Engineer: How does a small helical binder grip a surface where valines and leucines sit among acids and arginines? The target is a DNA-binding OmpR family response regulator from Salinibacter ruber.

Target sequence: MNDTQARILLIEGNEVHARATRNCLEKWHDVVLSSSVEEALDRFVPSDFDLLIIDWRLPGESGLSFAHDLQEGLGGEDLPIMMQTSEDRAKYVREAVEAGVDDYVVKPVRCETLRERVALLLEPSPACPQIAL

Starting minibinder: REKFKEIRKLLLELVLLFGIDGSPDGYRPFRKLFREFARIVNRPDVPDEEREEELKELFKRNNDAFEEAVGDNKEYRKLYKNILKEIQ

Folding the sequences together gives this model.
Amino acid sequence: MNDTQARILLIEGNEVHARATRNCLEKWHDVVLSSSVEEALDRFVPSDFDLLIIDWRLPGESGLSFAHDLQEGLGGEDLPIMMQTSEDRAKYVREAVEAGVDDYVVKPVRCETLRERVALLLEPSPACPQIAL
Amino acid sequence: REKFKEIRKLLLELVLLFGIDGSPDGYRPFRKLFREFARIVNRPDVPDEEREEELKELFKRNNDAFEEAVGDNKEYRKLYKNILKEIQ
């Protein structure tokens, strides 16, 4: 069964973009919205989710800073992270990778592209031995 | 191992840059290649030298695709050269 609904934390300060992103995904996944890192952490822990989608620029703690915190072992080291941003410069991709980000998406993004990128990040590891039955 | 971590970062950076500059059809094969890379290195019971040899074969097998994707972009070419240097 490869059609598993995932629980996705979306941290996005822009209400219009947050709703658009949720609309793209909510048919397939449980998308939980937060407007900032601080709001999300008041309600949830990273282990509650299968994927984090986070904007680079947020009120309060930035998406980049939070990704770095999760990489440093704040309970989310295995949580895939998709960074959303309007910045498409190569140096920003390097910074995101150094912070532990797994995919980097430049806004605006089409729903089909977003769904494909999410699906790719949610794919289970193929490293487990398969049952020969 | 710090070597595999460095290769991972360089490869992911290059693959994500292909996704920004290239078509979706160009991006997906490299994302799949990144998953194959991760599969090779995420076997701690396998000796480092064996995993390194499998990585050499992975990149050798895909060199023509990388050269085409990198093209004349000097930054992408530098990233690819750095990946190959770390594998050697």
């Amino acid at each position: 069964m490869n059609d598993t609904q995932a629980r996705i934390l979306l941290i996005e300060g822009n209400e219009v973009h947050a709703r658009a992103t949720r609309n793209c995904l909510e048919k397939w996944h449980d998308v939980v919205l937060s407007s900032s890192v601080e709001e999300a952490l008041d309600r949830f822990v990273p282990s509650d989710f299968d994927l984090l989608i986070i904007d680079w620029r947020l009120p309060g703690e930035s998406g980049l800073s939070f990704a770095h915190d999760l990489q440093e072992g704040l309970g989310g080291e295995d949580l895939p992270i998709m960074m959303q941003t309007s910045e498409d410069r190569a140096k920003y991709v390097r910074e995101a990778v150094e912070a532990g980000v797994d995919d980097y998406v430049v806004k605006p993004v089409r729903c089909e592209t977003l769904r494909e990128r999410v699906a790719l990040l949610l794919e289970p590891s193929p490293a487990c031995p398969q049952i020969a039955l | 191992r710090e070597k595999f971590k460095e290769i991972r970062k360089l490869l992911l950076e290059l693959v994500l840059l292909f996704g920004i500059d290239g078509s979706p059809d160009g991006y997906r094969p490299f994302r799949k290649l990144f998953r194959e890379f991760a599969r090779i290195v995420n076997r701690p019971d396998v000796p480092d030298e064996e995993r390194e040899e499998e990585l050499k074969e992975l990149f050798k097998r895909n060199n023509d695709a990388f050269e085409e994707a990198v093209g004349d972009n000097k930054e992408y070419r530098k990233l690819y050269k750095n990946i190959l240097k770390e594998i050697q």

Analyst: It has to cover nonpolar patches while giving nearby charges a partner. The binder's first helix lies along target A90, V93 and V97, while its second meets D102, D103, E116, R117 and E123. Residues named here below 80 belong to the binder, and the rest to the target. All structures and binding effects are model predictions, not experimental findings.

Engineer: Is K9->L + L17->I + Y27->F + E75->D expected to enhance or reduce affinity?

Analyst: It is expected to reduce it sharply, with no reliable pose. Leucine cannot keep K9's salt bridge to target E98, and phenylalanine lacks the hydroxyl Y27 offers D103. Either could matter, as could reshaping L17 against A90 and V93. The starting design remains the parent sequence, the best so far.

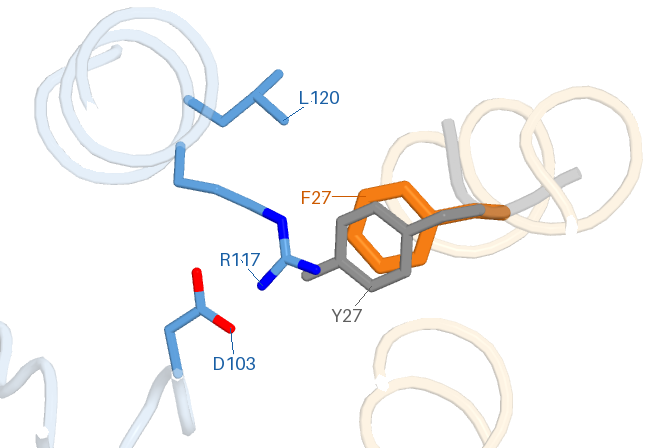
Y27->F near target D103, R117 and L120, with the old side chain gray, the new one orange and target residues blue. In every panel, a dashed line is a polar contact in that particular model; a bond that most other predictions lack is treated as absent in the text.

Engineer: Is Y27->W + R28->W tolerated without loss of affinity?

Analyst: No, affinity is predicted to fall. Both second-helix tryptophans reach target L120, but the pose moves, and Y27's hydrogen bond to D103 and R28's salt bridge to E116 disappear. Bulk seems a poor substitute for those polar pairings.

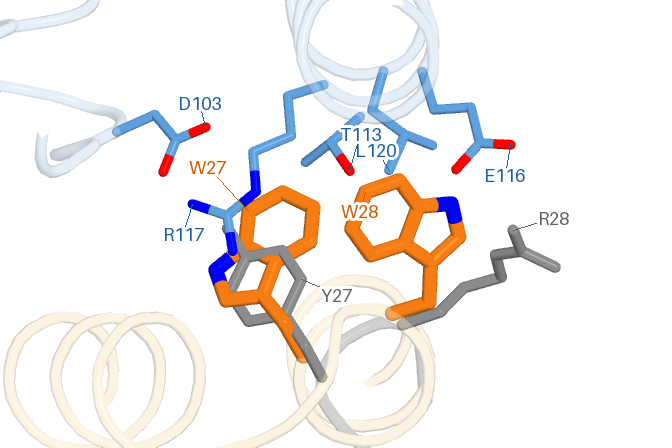
Y27->W + R28->W beside target D103, E116, R117 and L120.

Engineer: What does L16->F + I20->V + R28->Y + E75->I do to target engagement?

Analyst: Probably little. F16 spreads beyond target V93 and D103 to residues including V97 and Y104, while V20 still touches Y104 and V106. Y28 replaces the E116 salt bridge with a hydrogen bond, and I75 gives up a marginal contact with A90. Gains and losses may cancel, and the parent sequence stays.

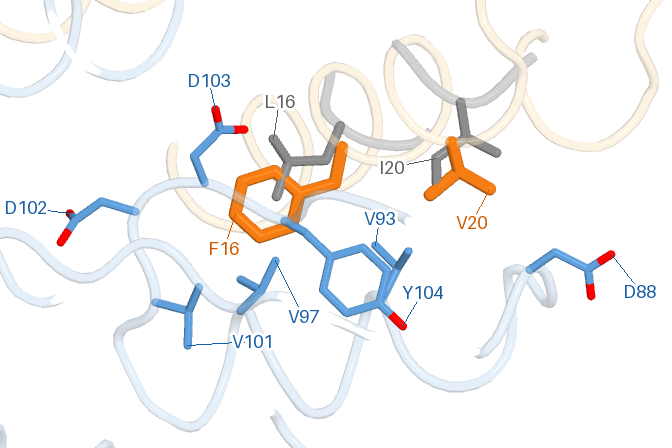
L16->F + I20->V among target V93, V97, D103 and Y104.

Engineer: If we make L16->I + V41->A, do we lose affinity?

Analyst: No, we are predicted to gain it, and this mutant becomes the parent sequence. I16, on the first helix, keeps leucine's contacts with target V93 and D103 and adds Y104. Its branched shape may fit better there. Position 41 makes no lasting target contact, though an indirect contribution remains possible.

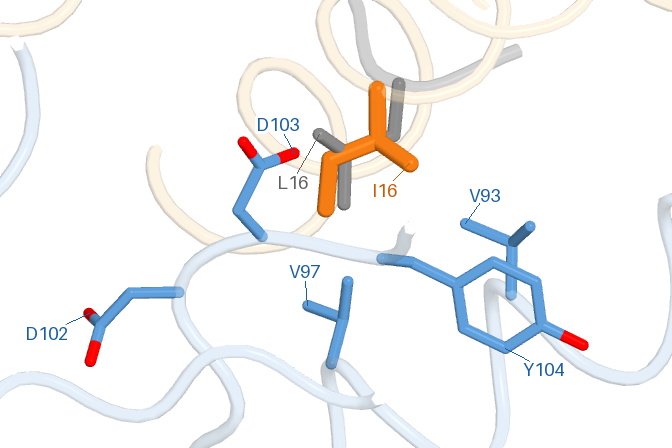
L16->I near target V93, D103 and Y104.

Engineer: Is E13->I + E54->R likely to raise or lower affinity?

Analyst: It is expected to lower it. In the parent sequence, first-helix E13 forms a salt bridge with target R94. Isoleucine trades that for packing against R94 and V97. Position 54, on the third helix, is away from the interface, and either edit could be responsible.

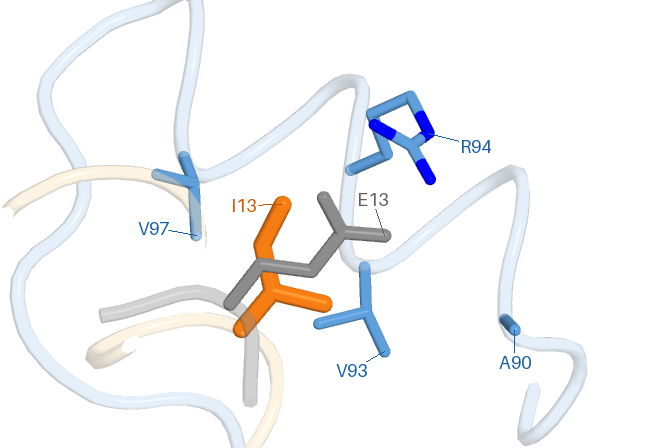
E13->I beside target R94 and V97.

Engineer: Can the binder take K9->R + R28->Q without losing affinity?

Analyst: No, a loss is predicted. R9 preserves the salt bridge to target E98 but brings its positive charge near R94. Q28 rests on L120 and gives up the E116 salt bridge, and the pose shifts. Both edits plausibly worsen the charge match.

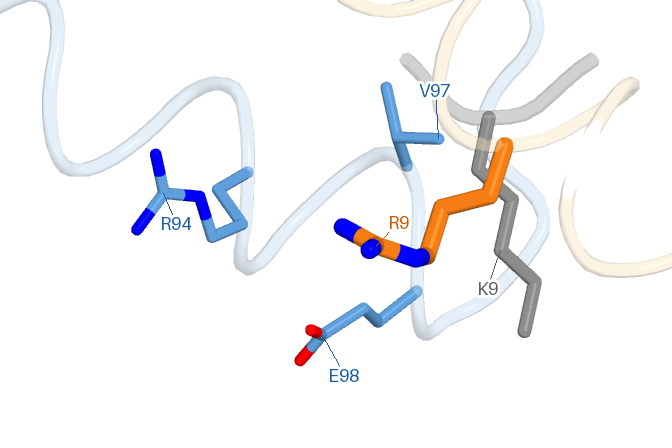
K9->R near target R94, V97 and E98.

Engineer: Predict the consequence of E13->R + R35->M + R39->K + R43->K for engagement.

Analyst: Probably weaker engagement. R13 puts a like charge beside target R94, where glutamate attracted it. M35 touches E123 but cannot form R35's salt bridge. The lysines also lose the arginines' contacts around target P126 and P129, so there are several possible causes.

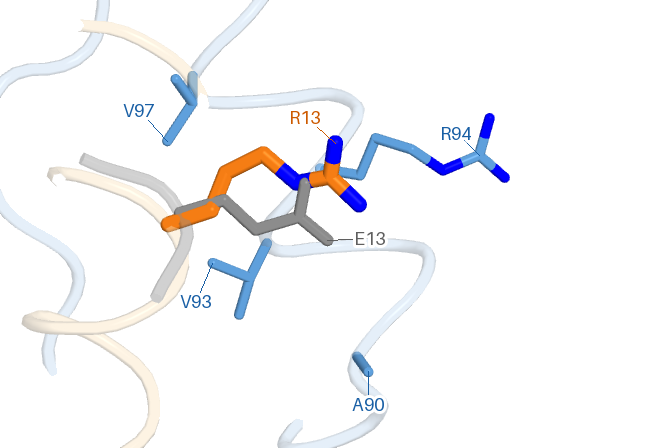
E13->R with target V93, R94 and V97.

Engineer: Does E13->R + Y27->H cost us affinity?

Analyst: Yes, the prediction is that affinity falls. R13 again crowds the charge of target R94. The shorter H27 hydrogen-bonds to R117 but loses tyrosine's contacts with D103 and L120, and binder G19 loses its backbone bond to R117. A new salt bridge from binder R31 to D103 apparently cannot compensate.

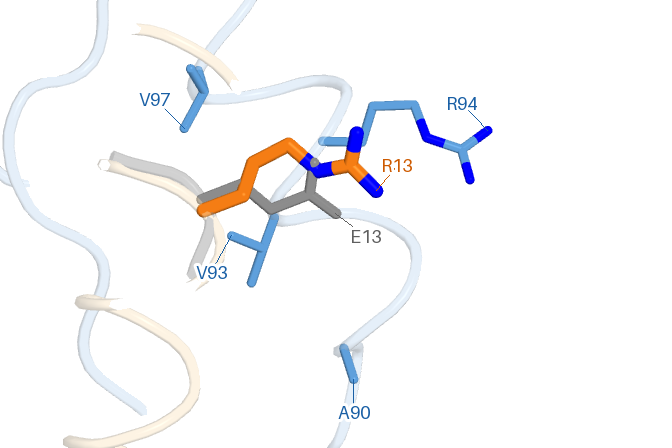
E13->R next to target A90, R94 and V97.

Engineer: Should K9->G + L12->V + R28->Y + L79->F enhance or reduce affinity?

Analyst: A large reduction is expected, and no dependable pose emerges. Glycine removes K9's salt bridge to target E98 and may loosen the first helix. Valine shortens L12, which covers V97 and D102. Y28 and F79, where leucine only grazes R94, further obscure the cause.

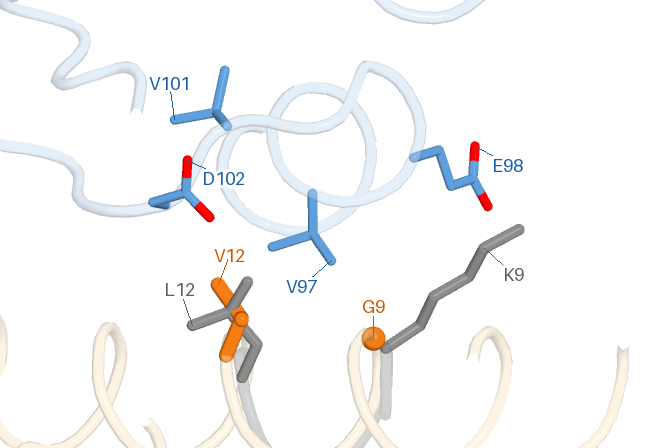
L12->V + K9->G near target V97, E98 and D102.

Engineer: Is R28->Y + R31->G tolerated?

Analyst: No, predicted affinity drops steeply, and the binder finds no convincing placement. Second-helix R31 hydrogen-bonds to the backbone of target D102 and lies against L120, and glycine can do neither. Since Y28 appears in an earlier mutant that holds level, losing R31 is the likelier cause.

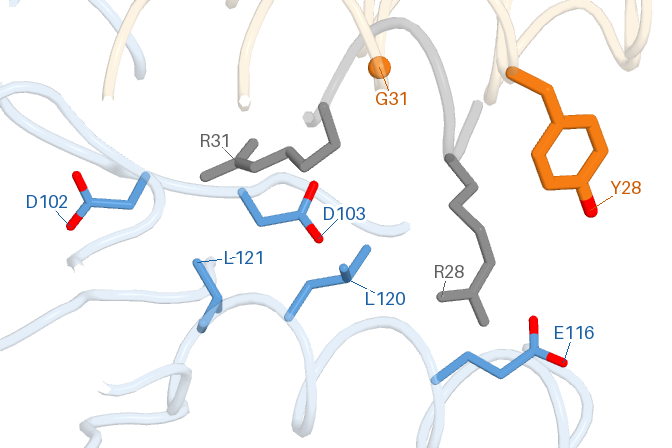
R31->G + R28->Y near target D102, E116 and L120.

Engineer: How does engagement respond to I20->V + R31->Y?

Analyst: It is probably much weaker, with the pose uncertain. Valine trims I20's side chain against target Y104 and V106, but that edit also appears in the mutant that holds level. Suspicion again falls on position 31, where tyrosine lacks arginine's charge and flexible reach toward D102.

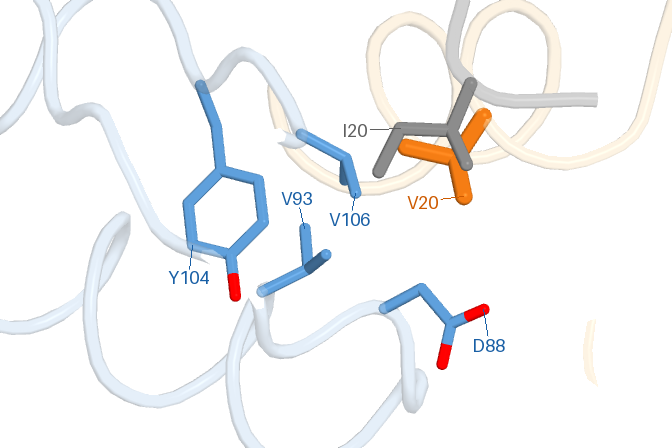
I20->V beside target D88, Y104 and V106.

Engineer: If we make I20->L + Y27->L, do we lose affinity?

Analyst: Yes, heavily in the prediction, which settles on no trustworthy pose. Leucine at 27 cannot hydrogen-bond to target D103 and offers no ring to R117. At 20 it moves the branch point facing Y104 and V106. The two effects cannot be separated.

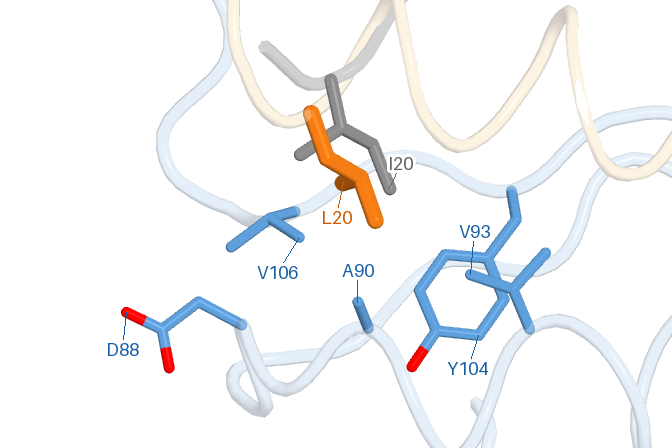
I20->L among target V93, Y104 and V106.

Engineer: Is L17->Y + R28->M + E75->D + L79->V expected to help or hurt affinity?

Analyst: It is expected to hurt. Y17 keeps leucine's packing on target A90 and V93 and adds a hydrogen bond to A90's backbone. However, M28 abandons E116 for L120, binder Y27 loses L120, and the shortened fourth-helix residues lose their faint contacts. Leaving E116 unpartnered may be part of the cost.

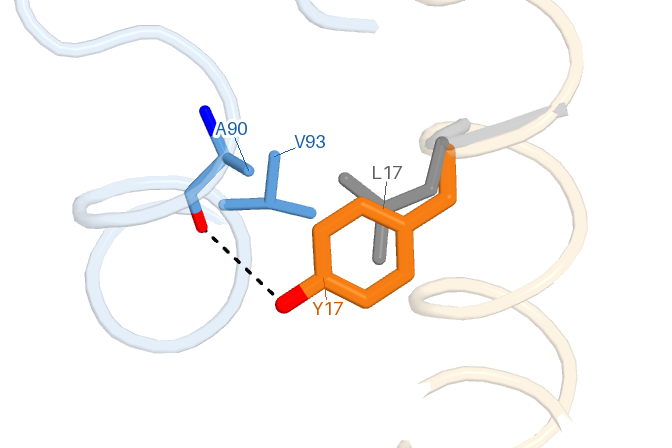
L17->Y against target A90 and V93.

Engineer: Is L10->N + L11->M + G26->N + R28->Y tolerated without loss of affinity?

Analyst: Yes, and predicted affinity even improves, making this the parent sequence. Y28 replaces the salt bridge to target E116 with a hydrogen bond and packs against L120, which binder Y27 releases. Tyrosine may suit this spot by serving both an acid and a leucine. Still, N10 brushes R94, and M11 and N26 could act through the fold, so no single edit earns the credit.

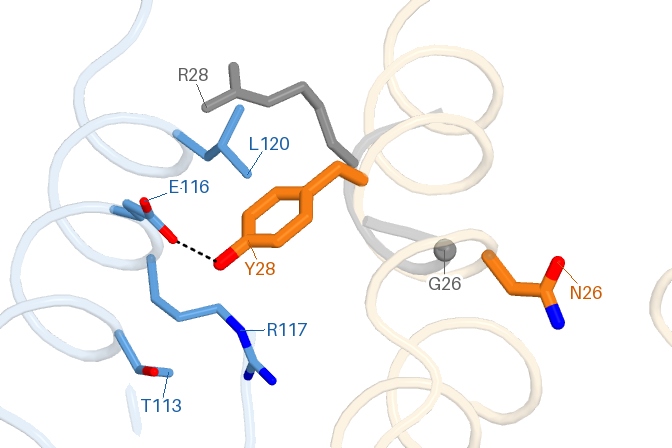
R28->Y + G26->N near target E116, R117 and L120.

Engineer: Predict the effect of E13->Y + I16->R on engagement.

Analyst: Probably far weaker engagement, with no credible pose. Y13 forfeits the salt bridge to target R94. R16 puts a long, charged side chain where isoleucine nestles against V93, D103 and Y104, and burying that charge is plausibly expensive.

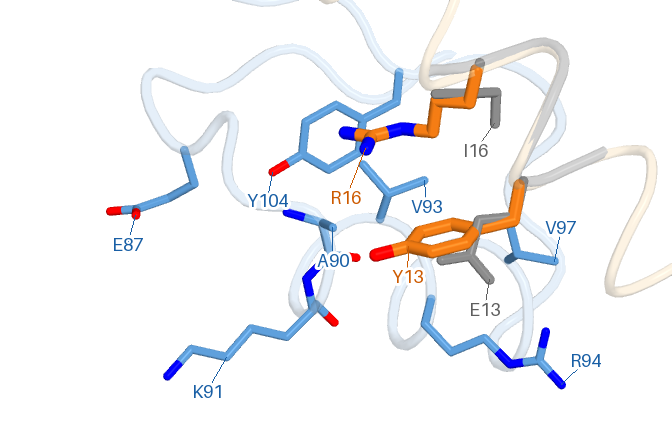
I16->R + E13->Y, laid onto the earlier design's pose, near target V93, R94 and Y104.

Engineer: Do we lose affinity with E13->I + E53->R?

Analyst: No, a gain is predicted, and this becomes the parent sequence. I13 again exchanges the R94 salt bridge for packing on target R94 and V97, while R53 stays clear of the target. Binder I20 now reaches D88, Y28 reaches R117 and R31 pairs with D103, although K9 leaves V97. The earlier I13 mutant fares worse with the same local contacts, so the accompanying edit or the changed parent sequence probably matters.

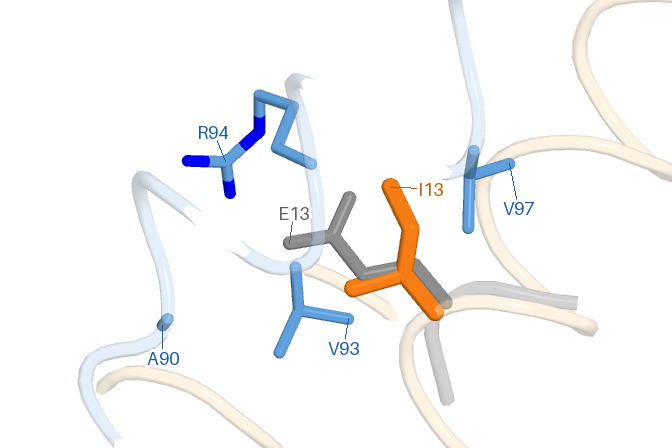
E13->I among target V93, R94 and V97.

Engineer: Is L12->M + R31->N expected to be enhancing or reducing?

Analyst: Strongly reducing, by prediction. M12 keeps leucine's contacts with target V97 and D102. The short N31 only grazes L120, losing both the bond to D102's backbone and the D103 salt bridge. That points toward position 31 once more.

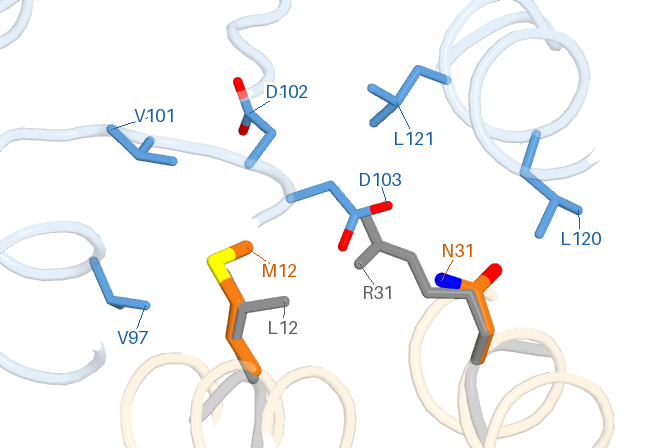
L12->M + R31->N near target V97, D102, D103 and L120.

Engineer: Does affinity survive L12->K + I16->E?

Analyst: No, a large loss is predicted. K12 adds a bond to the backbone of target D102, and E16 bonds to Y104's backbone and pairs with R117. But E16 also sits near the like charge of D103 and leaves V93, while binder R8 and R31 lose their bonds to D102. The new polar contacts seem not to repay burying charges here.

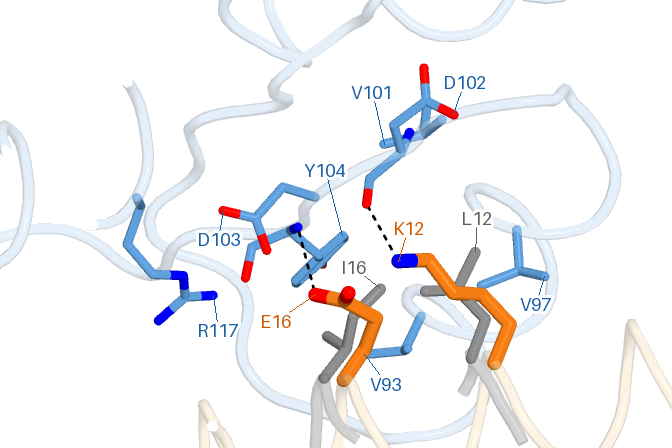
I16->E + L12->K among target V93, D102, D103 and R117.

Engineer: Which design comes out best overall?

Analyst: The one carrying L10->N + L11->M + E13->I + L16->I + G26->N + R28->Y + V41->A + E53->R. It has a confidently modelled interface and is predicted to bind far better than the start.

Final sequence: REKFKEIRKNMLILVILFGIDGSPDNYYPFRKLFREFARIANRPDVPDEERERELKELFKRNNDAFEEAVGDNKEYRKLYKNILKEIQ

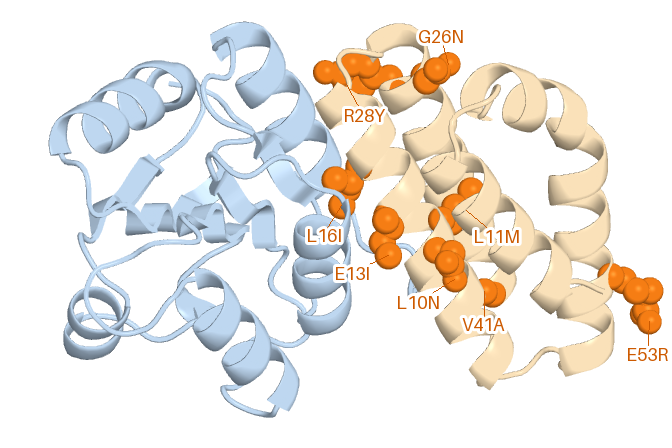
The final complex, with the target pale blue, the binder pale orange and side chains that differ from the start as orange spheres.

Engineer: What does this target want from a binder?

Analyst: The predictions favor a nonpolar first-helix face, with L12, I16, L17 and I20 covering target A90, V93, V97, Y104 and V106. Isoleucine at 13 can extend it, depending on context. At its edge, binder R8 and K9 pair with target D102 and E98.

On the second helix, they favor arginine at 31 for target D102 and D103, since every mutant replacing it fares far worse. They also favor tyrosine at 27 for D103 and R117, a hydrogen-bond donor such as tyrosine or arginine at 28 for E116, and arginine at 35 for E123.

They disfavor charge at 16, positive charge close to target R94, and added bulk that sacrifices polar pairings. Because every mutant combines edits, these preferences remain inferences.